Researcher: The starting design is a 66-residue minibinder against cobalt-precorrin-6B C(15)-methyltransferase (decarboxylating) from Clostridia.

Target: MWIKDEEFIRGNIPMTKFEVRAVTLSYLDISTGDVLLDLGAGTGSISVQSALLGAKVIAVDREKEAVRLIEENARKFNVTIEIFEGEAVQAVGRFNFNKCFIGGSGGNIGAILEAVNNRLPPGGVVGANFIKPENAWKFHERLKILNYEVDSCMVSVVRMDERGIYKALTPVIIVRAKKGGLGWAYFTV

Starting design: MKKKFDKKTLEKAIAMVFVELRAQGMDKMTDEEIREVARKVFFEDFGDEEVAEAFGDNFLEALKKQ

This is the structural model for those sequences.
């Protein structure tokens, strides 16, 4: 089941839009058995949708309003989410995960990525979304220096509004990186 | 032992073993305990005991090369 934007309880917290959310989760390859750390989870839209895809989710936000919205949305959609009210870097060191989404980093994505790189296991995946190309490029280049396998796309969405007029949303750049495994090319038994 | 697992499947399995090892306290575990965690993680996904045993052995060998 995929949740449309208007089904979430939002308040004043920014939310990843449906089309971008779908591509983001596809890039992270979220599926049953994954453990996702959702940093800057906001309304919980990434977290709730990931839980519906079968992942165990840890949702992190430092804002009390966001934490409340994550709780409400988790209850509304009948999913279990572990919620941590606190700073992203602290959460990275506290939890065990194989996949991480970095949402809404402000100016500190470098520190968050360093923490994630130290904690993300071999074979793990990290992703982030950007509206400013220079920030996406810096993130991409840092991950290449750290020897991640990096993929990226830009999602440009034009939606019909209630008047029947097509309105463009701000394009979003999605960057996903895979951390190398233990040097295995493949495994045969 | 003729089953082949692609890179994506293998990478996810490796990452999930590390998630479990860290939950149990990896720095306090013997090699055999580590191998057993790897075996169990893989077995739960694939249900093939022979493949899971081989995965456990290969995981431990690869880990020691790091």
């Amino acid at each position: 089941m995929w949740i449309k934007d208007e089904e979430f309880i939002r308040g004043n917290i920014p939310m990843t839009k449906f089309e971008v959310r779908a591509v983001t989760l596809s890039y992270l390859d979220i599926s049953t058995g994954d453990v996702l750390l959702d940093l800057g989870a906001g309304t919980g839209s990434i977290s709730v949708q990931s839980a519906l895809l079968g992942a165990k989710v840890i949702a992190v936000d430092r804002e009390k309003e966001a934490v409340r919205l994550i709780e409400e949305n988790a209850r509304k959609f009948n999913v279990t989410i572990e919620i941590f009210e606190g700073e992203a870097v602290q959460a990275v060191g506290r939890f065990n995960f194989n996949k991480c989404f970095i949402g809404g980093s402000g100016g500190n994505i470098g520190a968050i990525l360093e923490a994630v790189n130290n904690r993300l296991p071999p074979g793990g995946v990290v992703g982030a979304n950007f509206i400013k190309p220079e920030n996406a490029w810096k993130f991409h280049e840092r991950l290449k220096i750290l020897n991640y396998e990096v993929d990226s796309c830009m999602v440009s969405v034009v939606r019909m509004d209630e008047r029947g007029i097509y309105k463009a949303l701000t394009p979003v750049i999605i960057v996903r990186a895979k951390k190398g495994g233990l040097g295995w090319a493949y495994f045969t038994v | 032992m003729k089953k082949k697992f692609d890179k994506k499947t293998l990478e996810k399995a490796i990452a999930m073993v590390f998630v479990e090892l860290r939950a149990q306290g990896m720095d306090k575990m013997t090699d055999e305990e580590i191998r057993e965690v790897a075996r169990k993680v893989f077995f739960e996904d694939f249900g093939d005991e022979e493949v899971a045993e081989a995965f456990g052995d290969n995981f431990l060998e690869a880990l020691k090369k790091q």

How does it sit?

Modeller: Every structure and binding outcome here is computed, with nothing measured. The binder's first helix lies along target loops. Its Lys8 and Lys12 pair with target Asp29 and Asp34, while its Leu10, Ile14 and Phe18 cover a hydrophobic patch including target Pro122, Leu182, Trp184 and Phe187. The third helix shares that patch, and a short binder strand hydrogen-bonds to target Val189.

Researcher: The first round is A15T/A23G/E49P. Binder Ala15 touches target Pro122 and Gly123, Ala23 grazes target Asn96, and Glu49 has no lasting contact. Do these edits make it bind better?

Modeller: No, predicted binding stays about the same, so the start remains the parent. Thr15 hydrogen-bonds to the backbone of target Pro122 and meets target Pro121. Small gains and losses elsewhere may cancel out.

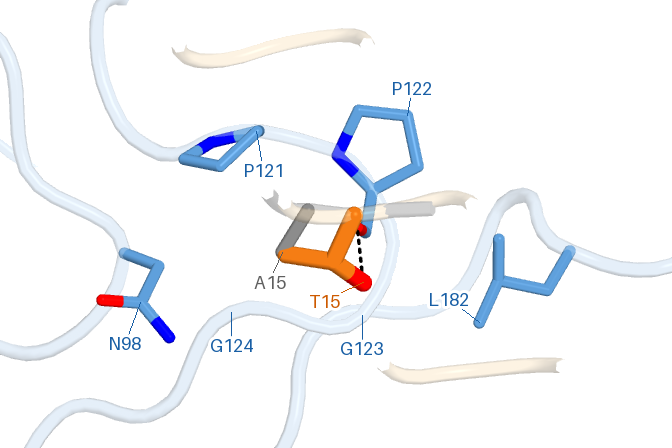
A15T near target Pro121, Pro122 and Gly123, with the old side chain gray, the new one orange and target residues blue. Dashes in these pictures mark polar contacts in a single prediction; the description keeps to bonds found in a majority of the models.

Researcher: Binder Lys2 brushes target Thr188 and Val189, and Met16 rests against target Asn98. Any binding benefit from K2Y/M16N?

Modeller: None. It's a large predicted liability, and the binder has no reliable placement. Shorter, polar Asn16 may lose useful packing, but its effect cannot be separated from that of K2Y.

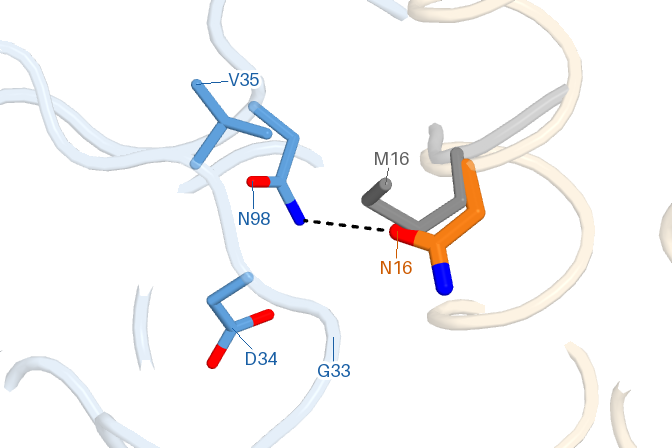
M16N near target Gly33, Val35 and Asn98.

Researcher: In the first helix, Ile14 touches target Pro122, Leu182 and Trp184, Met16 meets target Asn98, and Val19 spans target Asn96 to Asn98. Could you tell me whether I14F/M16V/V19N improves affinity?

Modeller: No, predicted affinity drops sharply, and the pose is too uncertain to read. A bulkier ring, a shorter branched side chain and a new polar group could each disturb the fit of this helix face.

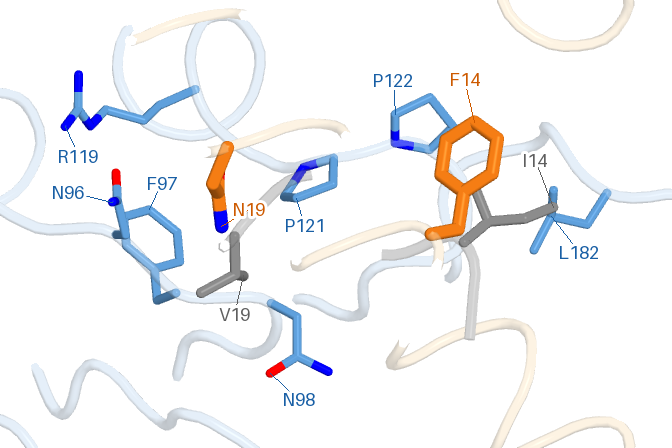
V19N and I14F among target Asn96, Phe97, Asn98, Pro122 and Leu182.

Researcher: I14A alone trims that isoleucine on the hydrophobic patch. Is the effect on affinity positive, negative, or null?

Modeller: Negative, in the prediction, with no dependable pose. Alanine suits a helix, so the likelier problem is that its methyl group fills too little of the space against target Pro122, Leu182 and Trp184.

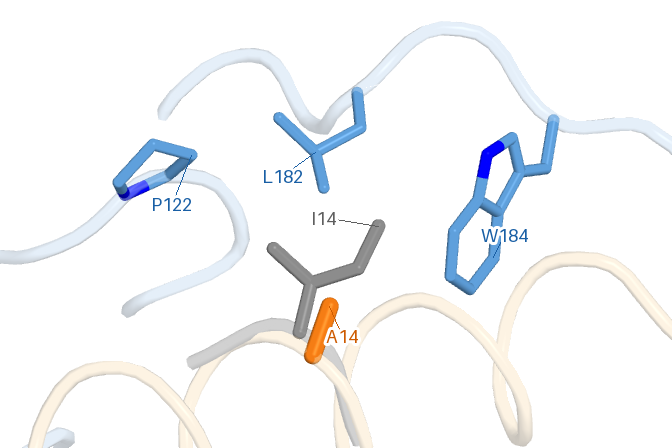
I14A beside target Pro122, Leu182 and Trp184.

Researcher: Binder Glu11 touches target Gly123, Arg22 meets target Asn96 and the Arg119 backbone, and Phe55 lies on target Trp184 and Phe187. Does E11S/R22E/F55I make it bind better?

Modeller: No, it is predicted to bind worse, and its placement is unclear. Glu22 might seem a good match for positive target Arg119, but any benefit could be outweighed by losing the Phe55 ring or the original polar side chains.

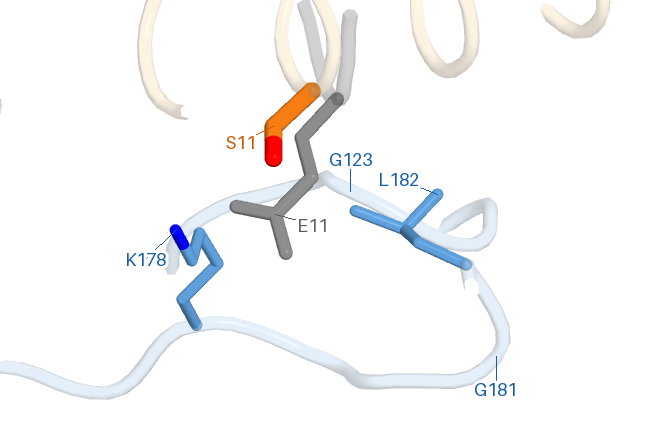
E11S near target Gly123 and Lys178.

Researcher: Binder Lys3 makes a backbone hydrogen bond with target Val189. Leu10 touches target Trp184, Tyr186 and Phe187, and Phe18 covers target Pro121, Pro122 and Leu182. Any benefit from K3I/L10R/F18M?

Modeller: None. Modelled binding is far worse, with no trustworthy contacts. Putting charged arginine among aromatic rings is a plausible cause, though the other edits may contribute.

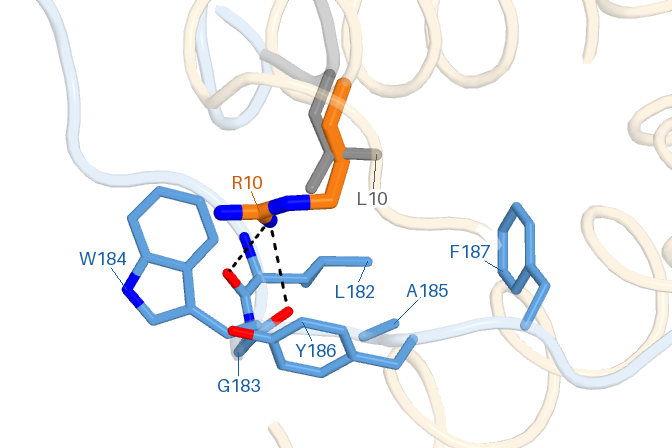
L10R beside target Trp184, Tyr186 and Phe187.

Researcher: Back to binder Ile14, against target Pro122, Leu182 and Trp184. Could you tell me whether I14V improves affinity?

Modeller: No, computed affinity is steady, and the parent stays. Val14 still reaches target Pro122 and Leu182, though not Trp184. A branched hydrophobic side chain apparently fills enough of the space where alanine falls short.

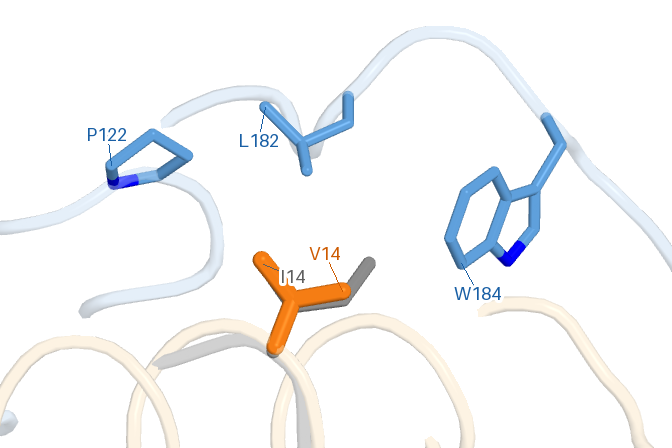
I14V beside target Pro122, Leu182 and Trp184.

Researcher: Glu50, in the binder's third helix, only skims target Val189. Is the effect of E50L positive, negative, or null?

Modeller: Strongly negative, as predicted binding goes, and no pose is convincing. So faint a contact doesn't explain so large a loss.

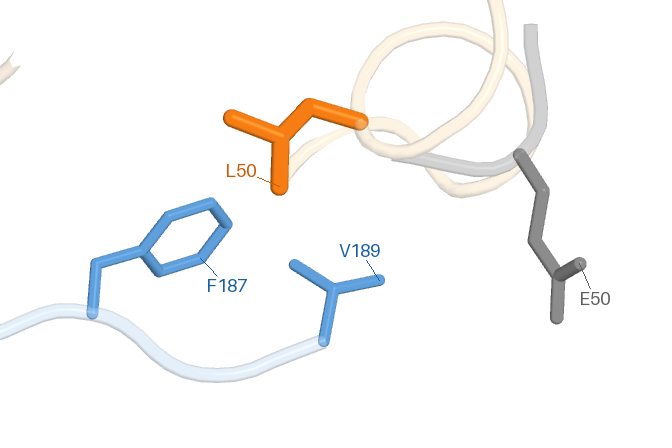
E50L laid onto the earlier design's pose, near target Phe187 and Val189.

Researcher: Binder Ala15 shares a backbone hydrogen bond with target Pro122, and Ala54 sits against target Val189. Does A15P/A54M make it bind better?

Modeller: No, predicted binding is worse. Pro15 touches target Pro121 and Gly123 but loses the hydrogen bond, as proline has no backbone NH to donate. Met54 hardly reaches target Val189, and Lys8 loses its salt bridge to target Asp29. Any of these could matter.

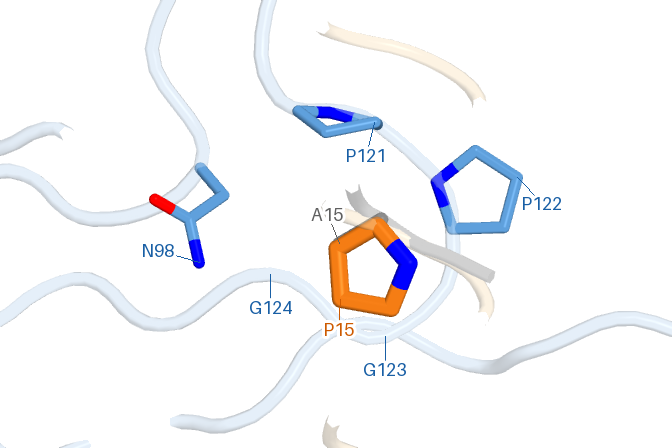
A15P near target Pro121, Pro122 and Gly123.

Researcher: Binder Lys3 bonds to the backbone of target Val189, Val19 covers target Asn96 to Asn98, and Arg22 bonds to the backbone of target Arg119. Any benefit from K3Q/V19M/R22K?

Modeller: None. It's a severe liability in the prediction, leaving the pose unresolved. Longer Met19 might crowd the target loop, or Lys22 might miss arginine's hydrogen bond, but neither edit is isolated.

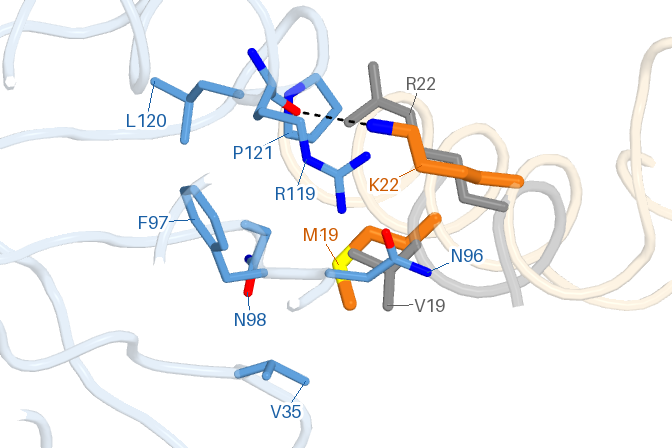
V19M and R22K near target Asn96, Phe97, Asn98 and Arg119.

Researcher: Binder Glu11 lies against target Gly123, and Asn58, in the third helix, against target Trp184 and Phe187. Could you tell me whether E11D/N58Q improves affinity?

Modeller: Yes, predicted affinity improves, and this becomes the parent. Asp11 keeps the old contact and adds a salt bridge with target Lys178, despite nearing negative target Glu149. Gln58 touches the same rings as before. The shorter acid may position its charge better, though the gain belongs to the pair.

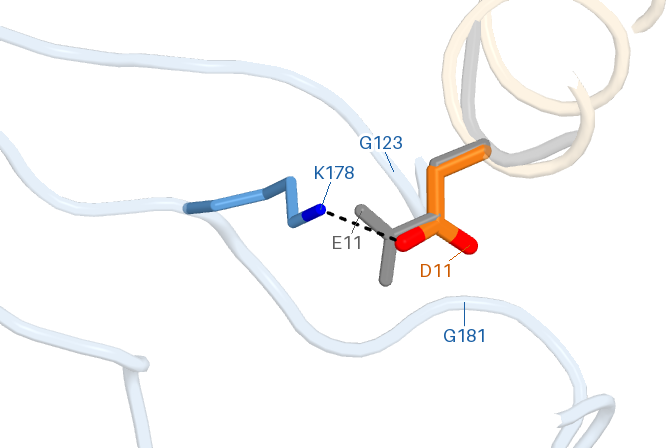
E11D beside target Gly123 and Lys178.

Researcher: In this parent, Ile14 sits on the hydrophobic patch, Ala15 meets target Pro122 and Gly123, and Arg22 touches target Pro121 and bonds to the backbone of target Arg119, close to its positive charge. Is I14V/A15S/R22W positive, negative, or null?

Modeller: Positive for predicted affinity, and all three edits carry forward. Val14 keeps its hydrophobic partners. Ser15 retains the backbone bond and adds a hydrogen bond to target Asn98. Trp22 lies against target Arg119 and Pro121, offering a broad ring without charge repulsion. Since I14V alone is neutral on the starting design, the other two probably supply the gain.

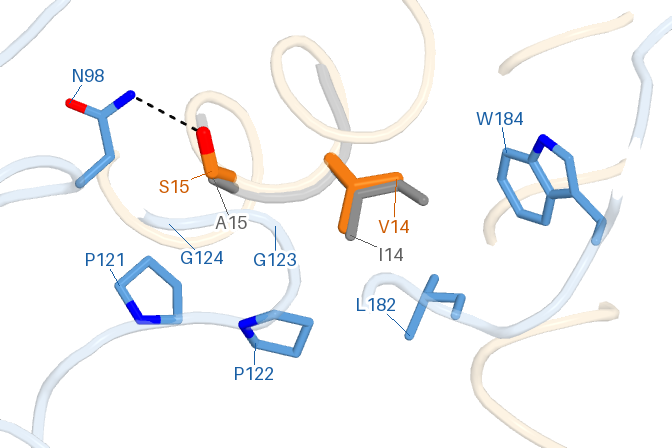
A15S and I14V among target Asn98, Pro122, Leu182 and Trp184.

Researcher: Binder Ser15 now bonds to target Asn98 and Pro122, with Leu10 on the target's aromatic rings and Phe18 on its proline pair. Does L10V/S15H/F18M make it bind better?

Modeller: No, it is expected to bind far worse, and it cannot be placed with confidence. Histidine may be too large for serine's niche, while the other edits may thin the hydrophobic packing.

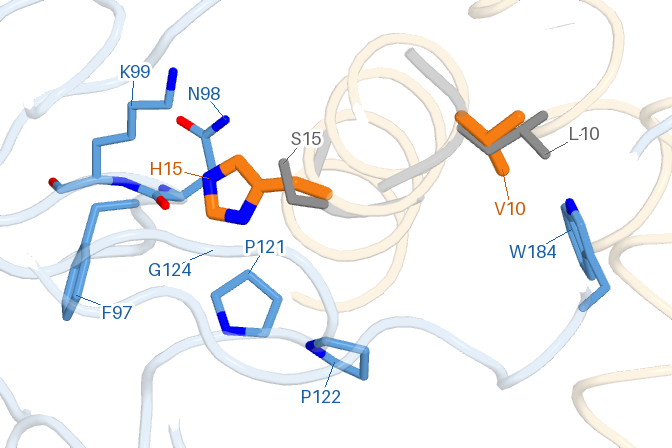
S15H and L10V laid onto the earlier design's pose, near target Asn98, Pro122 and Trp184.

Researcher: Binder Lys12 hydrogen-bonds to target Ser31 and Thr32 and forms a salt bridge with target Asp34. Gln58 touches target Phe187. Any benefit from K12E/Q58N?

Modeller: None. It's a major predicted liability. Glu12 finds a salt bridge with target Lys99, but loses lysine's bonds and sits near negative target Asp29 and Asp34. Asn58 still touches target Phe187, so the charge reversal is the likelier cause.

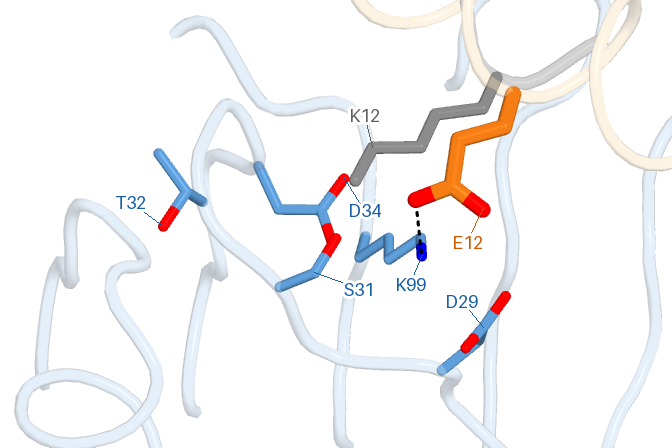
K12E among target Asp29, Ser31, Asp34 and Lys99.

Researcher: In the parent's third helix, Glu50 now rests on target Val189, and Phe55 on target Trp184 and Phe187. Could you tell me whether E50L/F55Y improves affinity?

Modeller: No, modelled affinity drops. Leu50 has no stable contact, and Tyr55 trades target Trp184 for Tyr186 while keeping Phe187. Binder Leu10 loses target Tyr186. The added hydroxyl may rearrange the packing, but E50L also hurts the starting design by itself and could account for the loss.

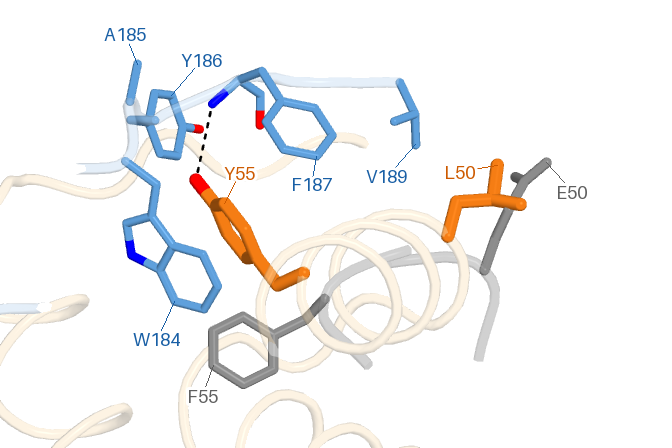
F55Y and E50L near target Trp184, Tyr186, Phe187 and Val189.

Researcher: Asp6, in a binder loop, has no regular target partner, and Ala23 just reaches target Asn96. Is the effect of D6S/A23N positive, negative, or null?

Modeller: Positive in the prediction, making this the parent. Asn23 hydrogen-bonds to target Asn96, which binder Trp22 now touches too. The longer, polar side chain plausibly secures this end of the helix. Ser6 still has no steady contact, though an indirect contribution is possible.

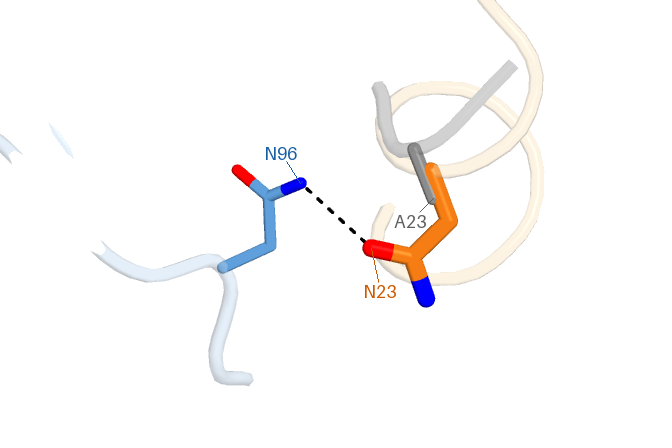
A23N beside target Asn96.

Researcher: Asp45, in the binder's second helix, lightly touches target Thr32. Does D45N make it bind better?

Modeller: Yes, predicted binding goes up, and the edit is kept. Asn45 only grazes target Thr32 and Gly33, but binder Lys12 takes over from Lys8 in the salt bridge with target Asp29 and also bonds to that residue's backbone. Removing a negative charge near this acidic loop may ease repulsion.

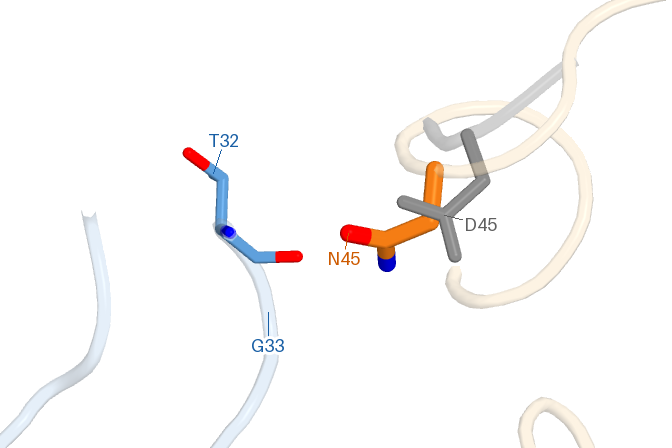
D45N near target Thr32 and Gly33.

Researcher: Which design is best overall?

Modeller: That last one, carrying D6S/E11D/I14V/A15S/R22W/A23N/D45N/N58Q. It is predicted to bind far better than the start, with a confidently modelled interface.

Final design: MKKKFSKKTLDKAVSMVFVELWNQGMDKMTDEEIREVARKVFFENFGDEEVAEAFGDQFLEALKKQ

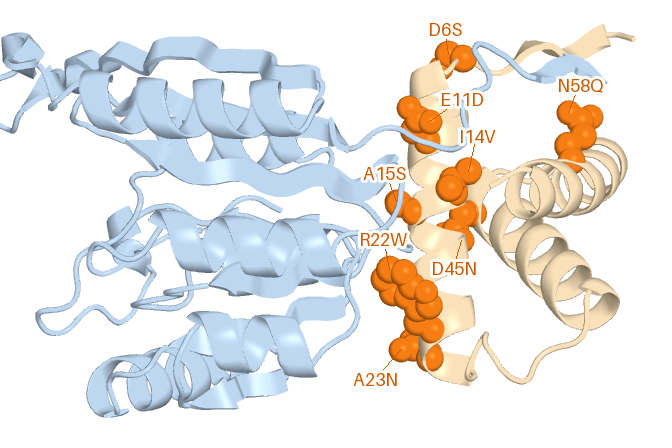
The whole final complex, with the target pale blue, the binder pale orange and side chains that differ from the start as orange spheres.

Researcher: What does this target want from a binder?

Modeller: The predictions favor a hydrophobic face over target Pro121, Pro122, Leu182, Trp184 and Phe187. Binder Leu10, Phe18 and Phe55 supply much of it, along with isoleucine or valine at position 14. Beside it, binder Val19 covers target Asn96 to Asn98, and the short strand pairs with the target's C-terminal strand.

Around that face, they favor matched chemistry: Asp11 for target Lys178, small polar Ser15 for target Asn98, aromatic Trp22 for target Arg119, and Asn23 for target Asn96. Those preferences come from combined edits, so each is tentative. Near target Asp29 and Asp34, they favor positive Lys12 and neutral Asn45.

The clearest things to avoid in the binder are alanine at 14 and leucine at 50, each unfavorable alone. Combined edits also suggest avoiding a charge at 10, an acid at 12, proline or histidine at 15, and replacing Phe18, Val19 or Phe55.